Designing a minibinder against RNA 2',3'-cyclic phosphodiesterase

The target was an RNA 2',3'-cyclic phosphodiesterase from the bacterial candidate phyla.

Target sequence: MARVFVAVPISSELQKEILGWEGGFQKLPVRWLSGKNLHITLVPPWEERDPNEVARLLENLRGTLPQFSFLLEHVAYGPNSREPRLIWAEGKSPQSIIELKTAIEECLALPIDEKPFRLHLTLARFRPETFSSFPIKKLDERVMWEEYVTSFVLVESHLSPQGADYEVLYEVKL

Starting binder sequence: MARKLSEAERRRRAEERKISYYISAIRAIAAESFMGDADDEKLLHFLQGMPLSELEALYKALRQ

In silico complex, binder last:
């Protein structure tokens, strides 16, 4: 069994821009994701007995869906104000990412998620009970983080005491 | 190719994947709320006994 998920990878150029921006928030007591671990999740993690078969299924999507851009515009605590446990960047979901997610779900015979897709990029995680001690209780930051999407990836998640380590198992070009 | 999965085996694998998807999602929601590792293992055993339709209903309820 392997713990896998499906995601849009983040370019090295955008990784560097995000990490530079994070430099202004070093005092927050949070676990910042490494640049290489940044991603937009399309299908959340599951336990898979045959990742090679999943890759073969996903290959059927190669070249069948448009390339597209997205824009992250706002950084805040999430997922909600009642119990913050992450820092994320959000933006408007382009129709093409919604279509990509649906095509992947259909390709893998997974449930179609009935909730609207929220374009988001997780930057950091923290234990909810630590939030009361944060020096900044409201985070409302404007950014202009643009990305051009040319592929999606099947990723294996390796959990360790040092955190998550992600390995790209397969890449499908749009 | 001659050694490719049969249609029946592909359908079984697709159902297994959907079950695993729901089980993993439910465990993640529970772990983020209040559960320790020992309680996670009890939850896993409980979920493994549920049919797909019940896993789906539970997942949808937790996502509200």
């Amino acid at each position: 069994m392997a713990r896998v998920f499906v995601a849009v990878p983040i370019s090295s150029e955008l990784q560097k821009e995000i990490l530079g921006w994070e430099g202004g928030f070093q005092k927050l007591p949070v676990r910042w994701l490494s640049g290489k671990n940044l991603h937009i999740t399309l299908v959340p993690p599951w336990e898979e007995r045959d990742p090679n078969e999943v890759a073969r299924l996903l290959e059927n999507l190669r070249g069948t869906l448009p390339q597209f851009s997205f824009l992250l515009e706002h950084v805040a605590y999430g997922p909600n104000s009642r119990e913050p446990r992450l820092i994320w960047a959000e933006g408007k979901s382009p129709q093409s990412i919604i279509e990509l997610k649906t095509a992947i779900e259909e390709c893998l015979a997974l449930p179609i998620d009935e909730k609207p897709f929220r374009l988001h990029l997780t930057l950091a995680r923290f234990r909810p009970e630590t939030f009361s001690s944060f020096p900044i209780k409201k985070l409302d930051e404007r950014v202009m983080w643009e990305e051009y999407v040319t592929s999606f990836v099947l990723v294996e998640s390796h959990l360790s005491p040092q955190g998550a380590d992600y390995e790209v198992l397969y890449e499908v070009k749009l | 190719m001659a050694r490719k999965l049969s249609e029946a085996e592909r359908r079984r694998r697709a159902e297994e994947r959907k079950i695993s998807y729901y089980i993993s999602a439910i465990r993640a929601i529970a772990a983020e709320s209040f559960m320790g590792d020992a309680d996670d293992e009890k939850l896993l055993h409980f979920l493994q006994g549920m049919p797909l339709s019940e896993l789906e209903a539970l997942y949808k309820a937790l996502r509200q």

None of these binders was made or assayed, so every structure and every effect on binding is a prediction.

Round one introduced Tyr21→Arg in the binder's first helix, and predicted binding was reduced. The tyrosine had rested against the target's Pro44, Leu110 and Pro111. Arginine kept Pro44, reached Trp46 and formed a salt bridge with Glu114, but let go of Leu110 and Pro111. A broad ring probably covered this nonpolar patch better than a flexible, charged chain could. The starting design remained the current lead.

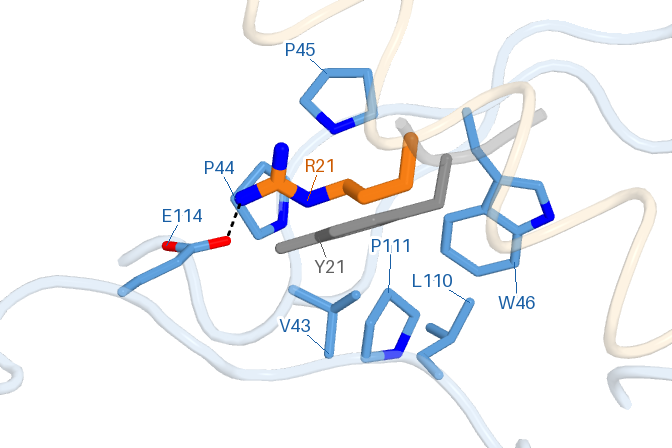
Tyr21→Arg near the target's Pro44, Trp46, Leu110, Pro111 and Glu114, with the old side chain gray, the new one orange and target residues blue. In every panel, a dashed line is a polar contact in that particular model; a bond that most other predictions lack is treated as absent in the text.

Round two combined Arg13→Ile, Lys60→Arg and Arg63→Asp, and the modelled interaction got much weaker. The binder could no longer be placed reliably. Its Arg13 had paired with the target's Asp50, and its Arg63, in the third helix, with Asp113, while Lys60 only grazed Glu114. Isoleucine cannot form a salt bridge, and aspartate would bring negative charge to an acidic loop. Either might have hurt, but their effects could not be separated.

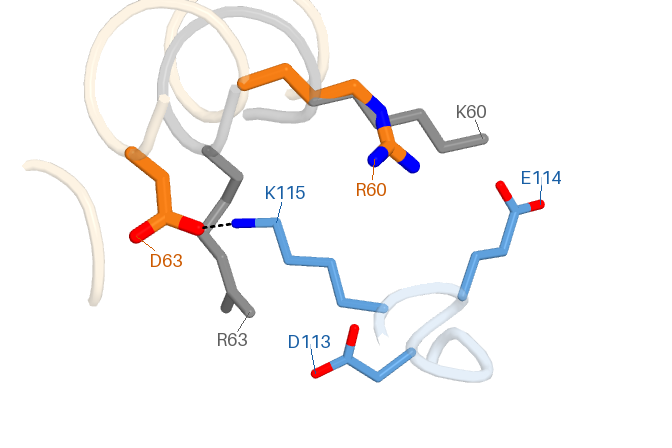
Arg63→Asp and Lys60→Arg beside the target's Asp113, Glu114 and Lys115.

In round three, Ala14→Phe in the first helix was predicted to impair binding. Alanine had only brushed the target's Ala109, whereas the ring lay against Leu57, Leu108 and Ala109. Meanwhile, the binder's Arg17 lost its hydrogen bond to the target's Leu108 backbone. The added bulk may have disturbed a neighbouring interaction worth more than the new contacts.

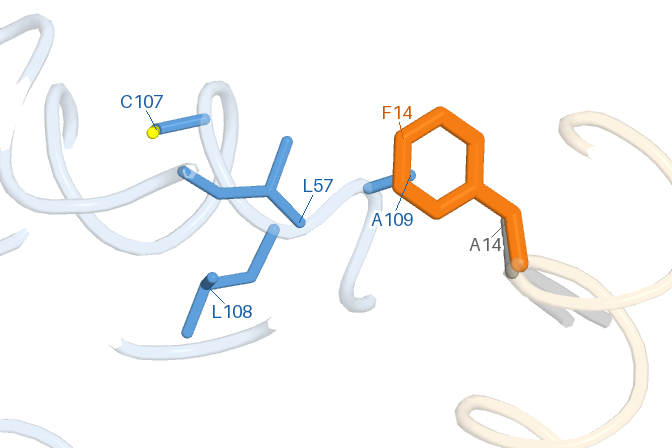
Ala14→Phe beside the target's Leu57, Leu108 and Ala109.

Round four brought Glu16→Ser, Lys18→Met and Lys60→Thr, and scored far below the current lead. No dependable bound arrangement emerged. The binder's Glu16 had formed a salt bridge with the target's Arg49, and Lys18 had leaned on Pro111. Losing the salt bridge was a plausible cause, though the other mutations could have contributed.

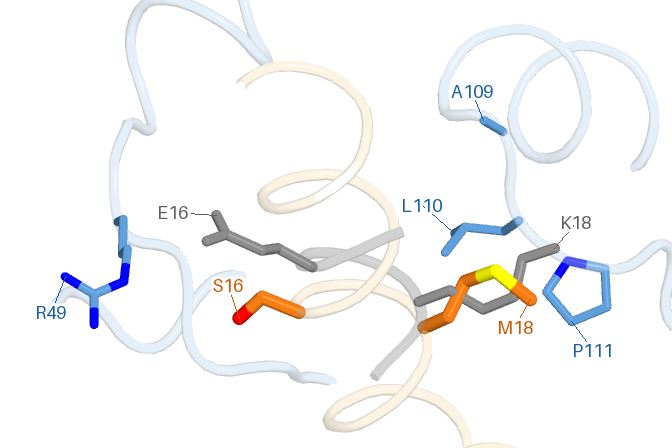
Lys18→Met and Glu16→Ser with the target's Arg49, Ala109, Leu110 and Pro111.

With Ser20→Gly in round five, the modelled interaction got weaker. This first-helix serine had hydrogen-bonded to the backbone of the target's Glu47, while glycine only skimmed Trp46 and Glu47. A small hydroxyl can satisfy the exposed backbone of a strand at close range, and its loss probably mattered.

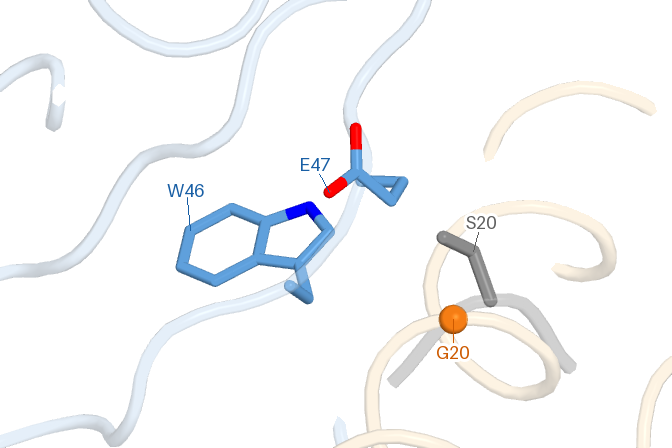
Ser20→Gly beside the target's Trp46 and Glu47.

Round six joined Lys18→Arg, Ser24→Val and Glu41→Gly, and predicted binding was improved. Arg18 kept the lysine's contact with the target's Pro111 and added a hydrogen bond to the Ala109 backbone. Val24 settled against the target's Pro45, where serine had touched Trp46. Position 41, in the second helix, stayed clear of the target. The binder's Arg17 also exchanged its salt bridge with the target's Glu48 for simple packing and lost touch with Leu110.

Both the new hydrogen bond and valine's nonpolar surface could have helped, but no single mutation could be credited. All three were carried forward into the new current lead.

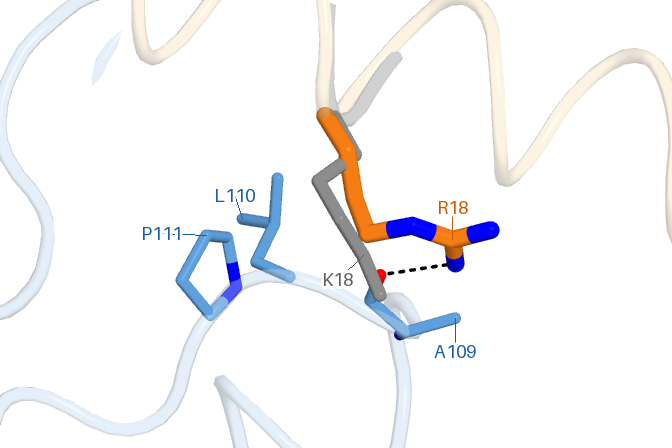
Lys18→Arg beside the target's Ala109, Leu110 and Pro111.

Round seven trimmed the new valine with Val24→Ala, which was predicted to weaken binding sharply. Alanine touched the target's Trp46 instead of Pro45. The binder's Arg17 regained its Glu48 salt bridge and Leu110 contact, but these did not compensate. Valine's branched side chain apparently filled space by the proline that a lone methyl group could not.

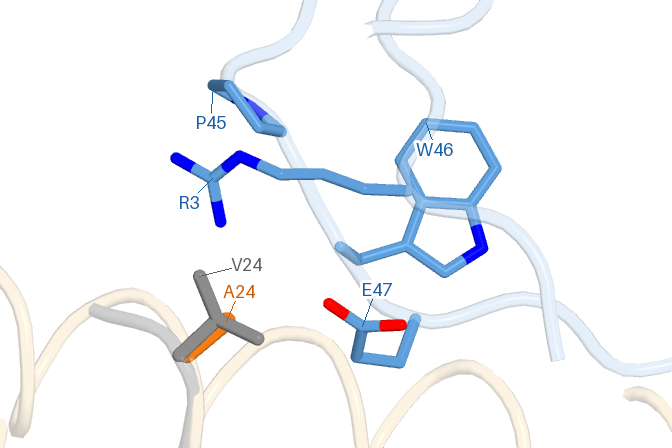
Val24→Ala near the target's Pro45, Trp46 and Glu47.

The mutations in round eight were Ala2→Ser, Arg17→Phe and Tyr21→Phe, and the design scored below the current lead. Phe17 spread over the target's Val43, Trp46, Leu110 and Pro111, giving up arginine's contact with Glu48 and its hydrogen bond to the Leu108 backbone. Phe21 retained only Pro44.

The whole binder shifted. Near its amino terminus, Ser2 hydrogen-bonded to the target's Asn60, and Arg3 paired with the target's Glu53. However, the binder's Arg13 lost its salt bridge, Arg18 its backbone hydrogen bond, and Tyr22 its contact with the target's Pro111. The new contacts seemed a poor exchange.

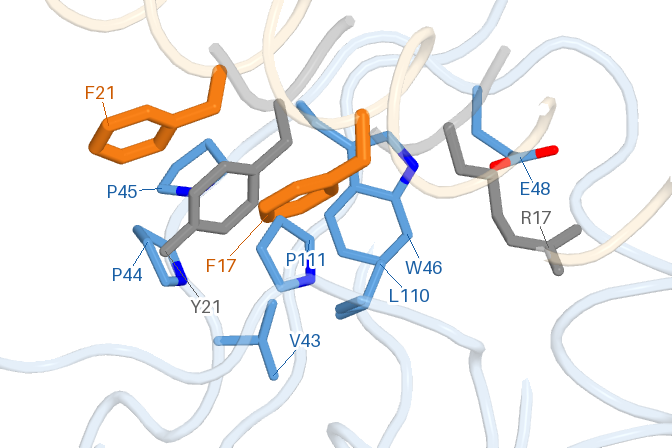
Arg17→Phe and Tyr21→Phe among the target's Val43, Pro44, Trp46, Glu48, Leu110 and Pro111.

Round nine made Arg17→Phe alone, and predicted binding was greatly reduced. The ring found the same nonpolar residues, and the binder again moved, breaking the links from its Arg13 to the target's Asp50 and from its Arg18 to Ala109. Its Tyr21 also left the target's Leu110. Arginine probably helped hold the helix in register, with a stem that could lie against Trp46 and a tip that could bond to backbone. The milder loss in round eight suggested that one or both of the other mutations there had softened the effect.

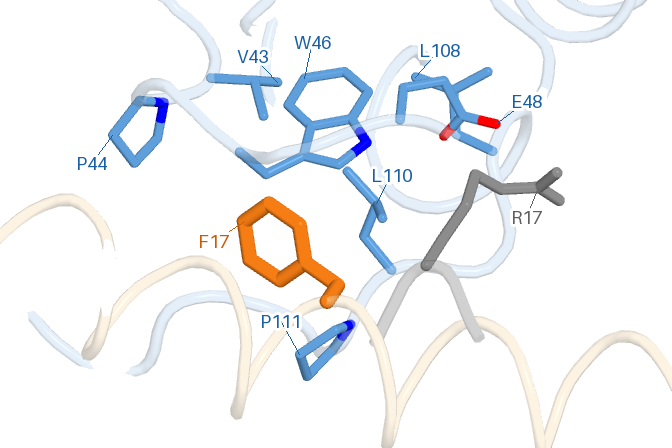
Arg17→Phe near the target's Val43, Trp46, Glu48, Leu108, Leu110 and Pro111.

In round ten, Ala25→Gly was predicted to strengthen binding. Neither residue made lasting contact with the target, so the contacts did not explain the gain, and glycine usually makes a helix less stable. The mutation was kept, and this design became the current lead.

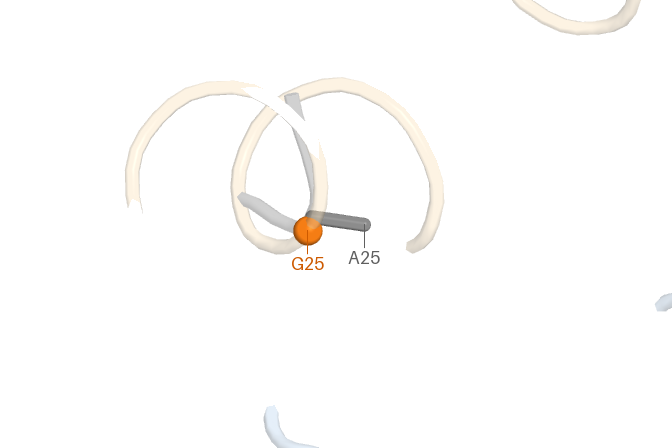
Ala25→Gly, with no target residue near enough to be drawn.

Round eleven placed Pro51→Ser in a binder loop, leaving predicted binding essentially unchanged. Serine allows a backbone more freedom than proline, but neither residue engaged the target. The current lead stayed as it was.

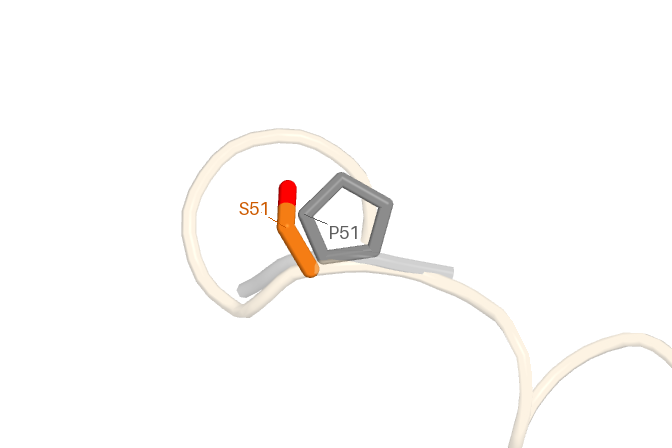
Pro51→Ser, with no target residue within drawing range.

Round twelve changed the end of the first helix and the following loop with Phe34→Glu, Met35→Leu and Gly36→Ser, and scored about level with the current lead. None of the original residues had a stable target contact. The new Glu34 came near the target's Glu83 and Glu129, but any repulsion was apparently mild, perhaps because water screened these peripheral charges. The mutations were not retained.

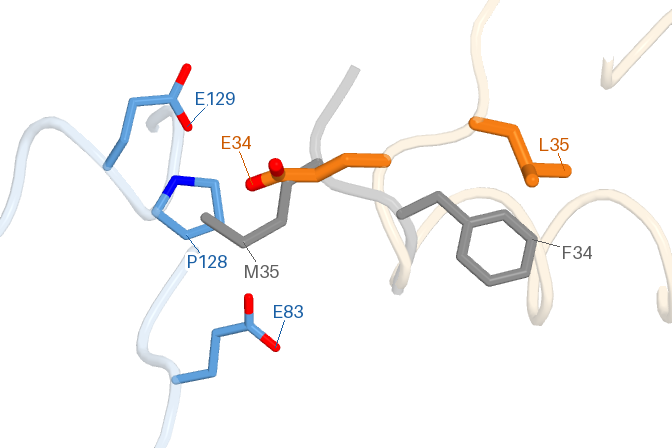
Phe34→Glu and Met35→Leu near the target's Glu83, Pro128 and Glu129.

For round thirteen, the mutations were Tyr21→Ala, Lys60→Arg and Arg63→Lys, and the modelled interaction weakened greatly. In the current lead, Tyr21 covered the target's Val43, Pro44, Leu110 and Pro111, whereas alanine made only glancing contacts. Lys63 preserved the backbone hydrogen bond with the target's Lys115 but lost the salt bridge to Asp113. Arg60 gained a salt bridge to Glu114, which was not enough. Uncovering the nonpolar patch was a likely cause, consistent with round one, although the changes in the third helix may have shared the blame.

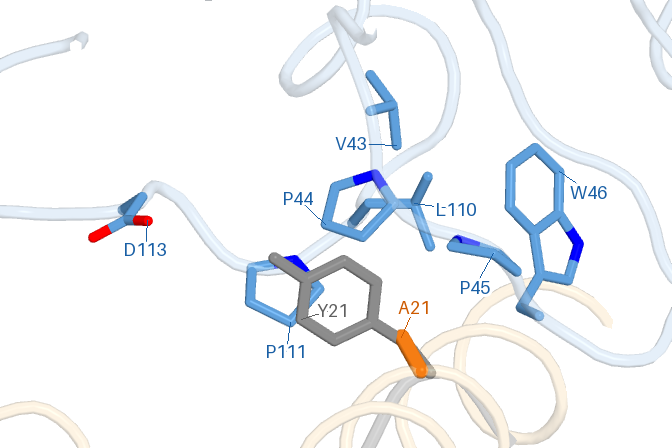
Tyr21→Ala facing the target's Val43, Pro44, Leu110 and Pro111.

Round fourteen repeated Arg17→Phe, now with Gly25 present, and it was predicted to impair binding severely. Arginine had again lain against the target's Trp46 and Glu48 while bonding to the Leu108 backbone. With phenylalanine, the binder's position became too uncertain to assign contacts. This supported the inference that nonpolar bulk alone could not do arginine's job.

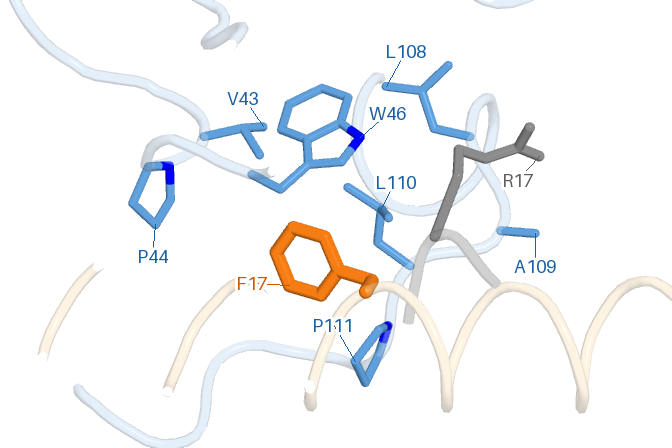
Arg17→Phe near the target's Trp46, Leu108, Leu110 and Pro111.

Glu7→Lys, Phe34→Glu and Ala38→Ile came together in round fifteen, with little effect on predicted binding. These first-helix and loop positions had no persistent target contacts before or after, which probably explained why even a charge reversal was tolerated. None was carried forward.

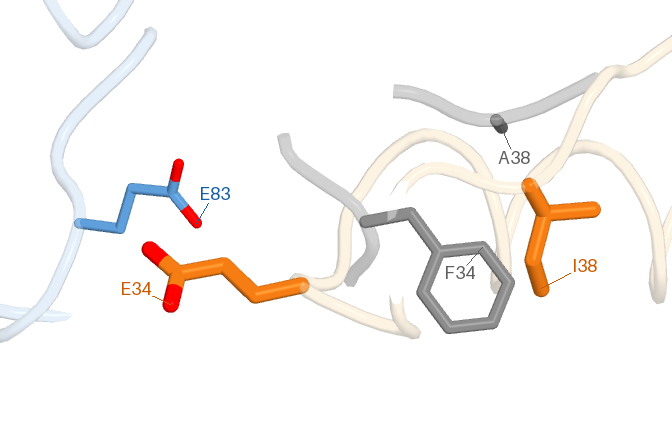
Phe34→Glu and Ala38→Ile near the target's Glu83, with the old binder laid onto the new pose.

In round sixteen, Asp37→Gln scored about the same as the current lead. It removed a negative charge from the loop after the binder's first helix, where neither side chain held on to the target. Asp37 stayed.

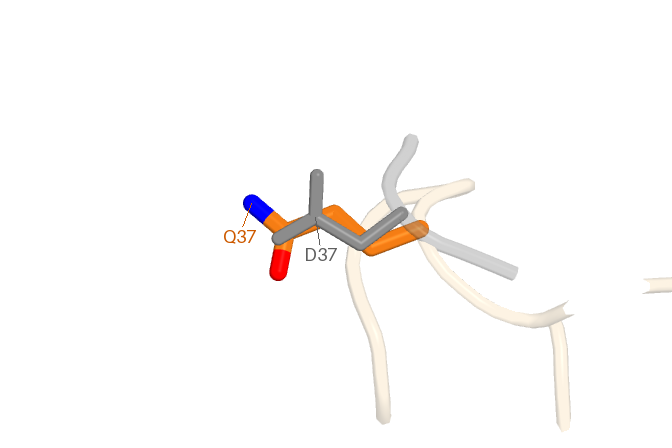
Asp37→Gln, with no target residue close enough to show.

Round seventeen made Ala30→Val, and the modelled interaction was much as before. Valine had found a nonpolar partner at position 24, but farther along the same helix it engaged the target no more than alanine had. The current lead kept Ala30.

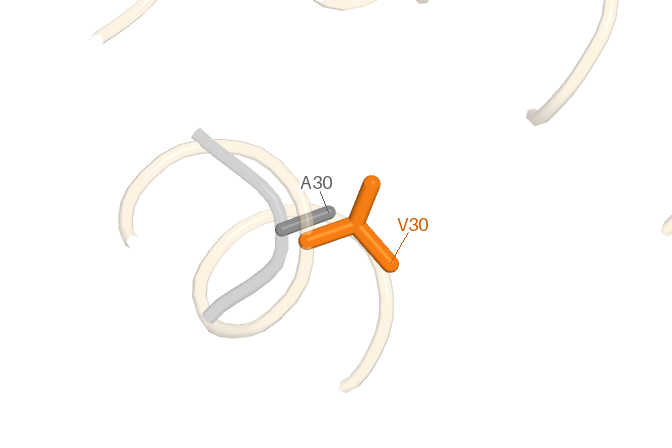
Ala30→Val, with no target residue nearby to draw.

With Glu32→His in round eighteen, predicted binding was effectively unchanged. The glutamate, late in the binder's first helix, had lain against the target's Arg85 and formed a salt bridge with it. Histidine stayed alongside and made a hydrogen bond instead, suggesting that a polar partner could suffice without a negative charge. The mutation was not adopted.

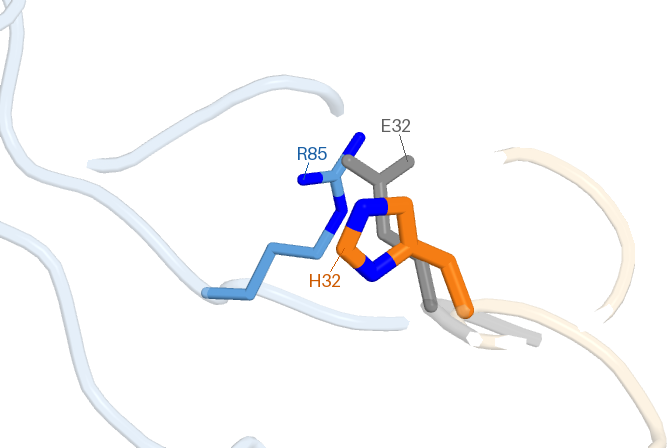
Glu32→His beside the target's Arg85.

Round nineteen combined Arg13→Gln, Phe34→Glu and Gly36→Ser, and scored on a par with the current lead. Gln13 replaced the salt bridge to the target's Asp50 with a hydrogen bond. Glu34 again approached the target's Glu129, and Ser36 made no lasting contact. An amide thus seemed an adequate partner for Asp50, at least in this combination. The current lead was retained.

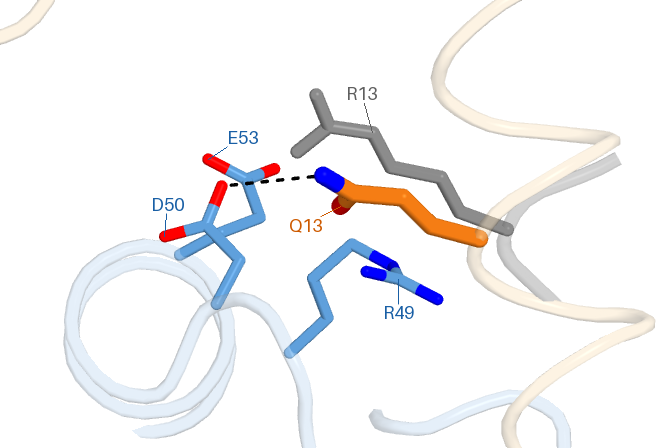
Arg13→Gln near the target's Arg49, Asp50 and Glu53.

The best design overall was the one from round ten, carrying Lys18→Arg, Ser24→Val, Ala25→Gly and Glu41→Gly. Its predicted binding was greatly improved over the start, and its interface was modelled with confidence.

Final binder sequence: MARKLSEAERRRRAEERRISYYIVGIRAIAAESFMGDADDGKLLHFLQGMPLSELEALYKALRQ

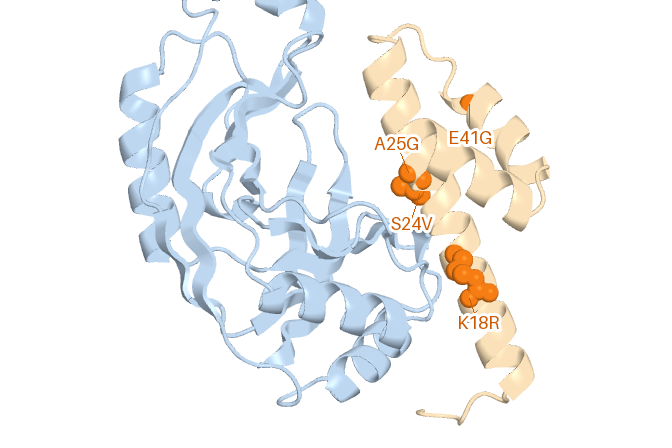
The final complex, with the target pale blue, the binder pale orange and side chains that differ from the start as orange spheres.

What the predictions favored was a helix laid across the target's Val43 to Glu48 segment and its Leu108 to Pro111 stretch, combining nonpolar coverage with hydrogen bonds to backbone. On the binder, that meant tyrosine at 21 over the proline-rich patch, valine at 24 against Pro45 and Trp46, and Tyr22 beside Pro111. It also meant Arg17 bonding to the target's Leu108 backbone and Ser20 to that of Glu47. Arg18 added a bond to Ala109, though its benefit was never isolated, and the preference for Gly25 remained unexplained.

Around that core, the favored design paired its Glu16 with the target's Arg49 and its Arg63 with Asp113, although neither was varied alone. Binder positions 13 and 32, facing the target's Asp50 and Arg85, appeared to accept hydrogen-bonding side chains in place of charged ones, and the loop positions tried from 35 to 38 and at 51 mattered little. The predictions argued against phenylalanine at 14 or 17, against shrinking 20 or 24, and against giving up the ring at 21. Extra contacts generally failed to pay when they displaced the backbone hydrogen bonds or uncovered the target's prolines.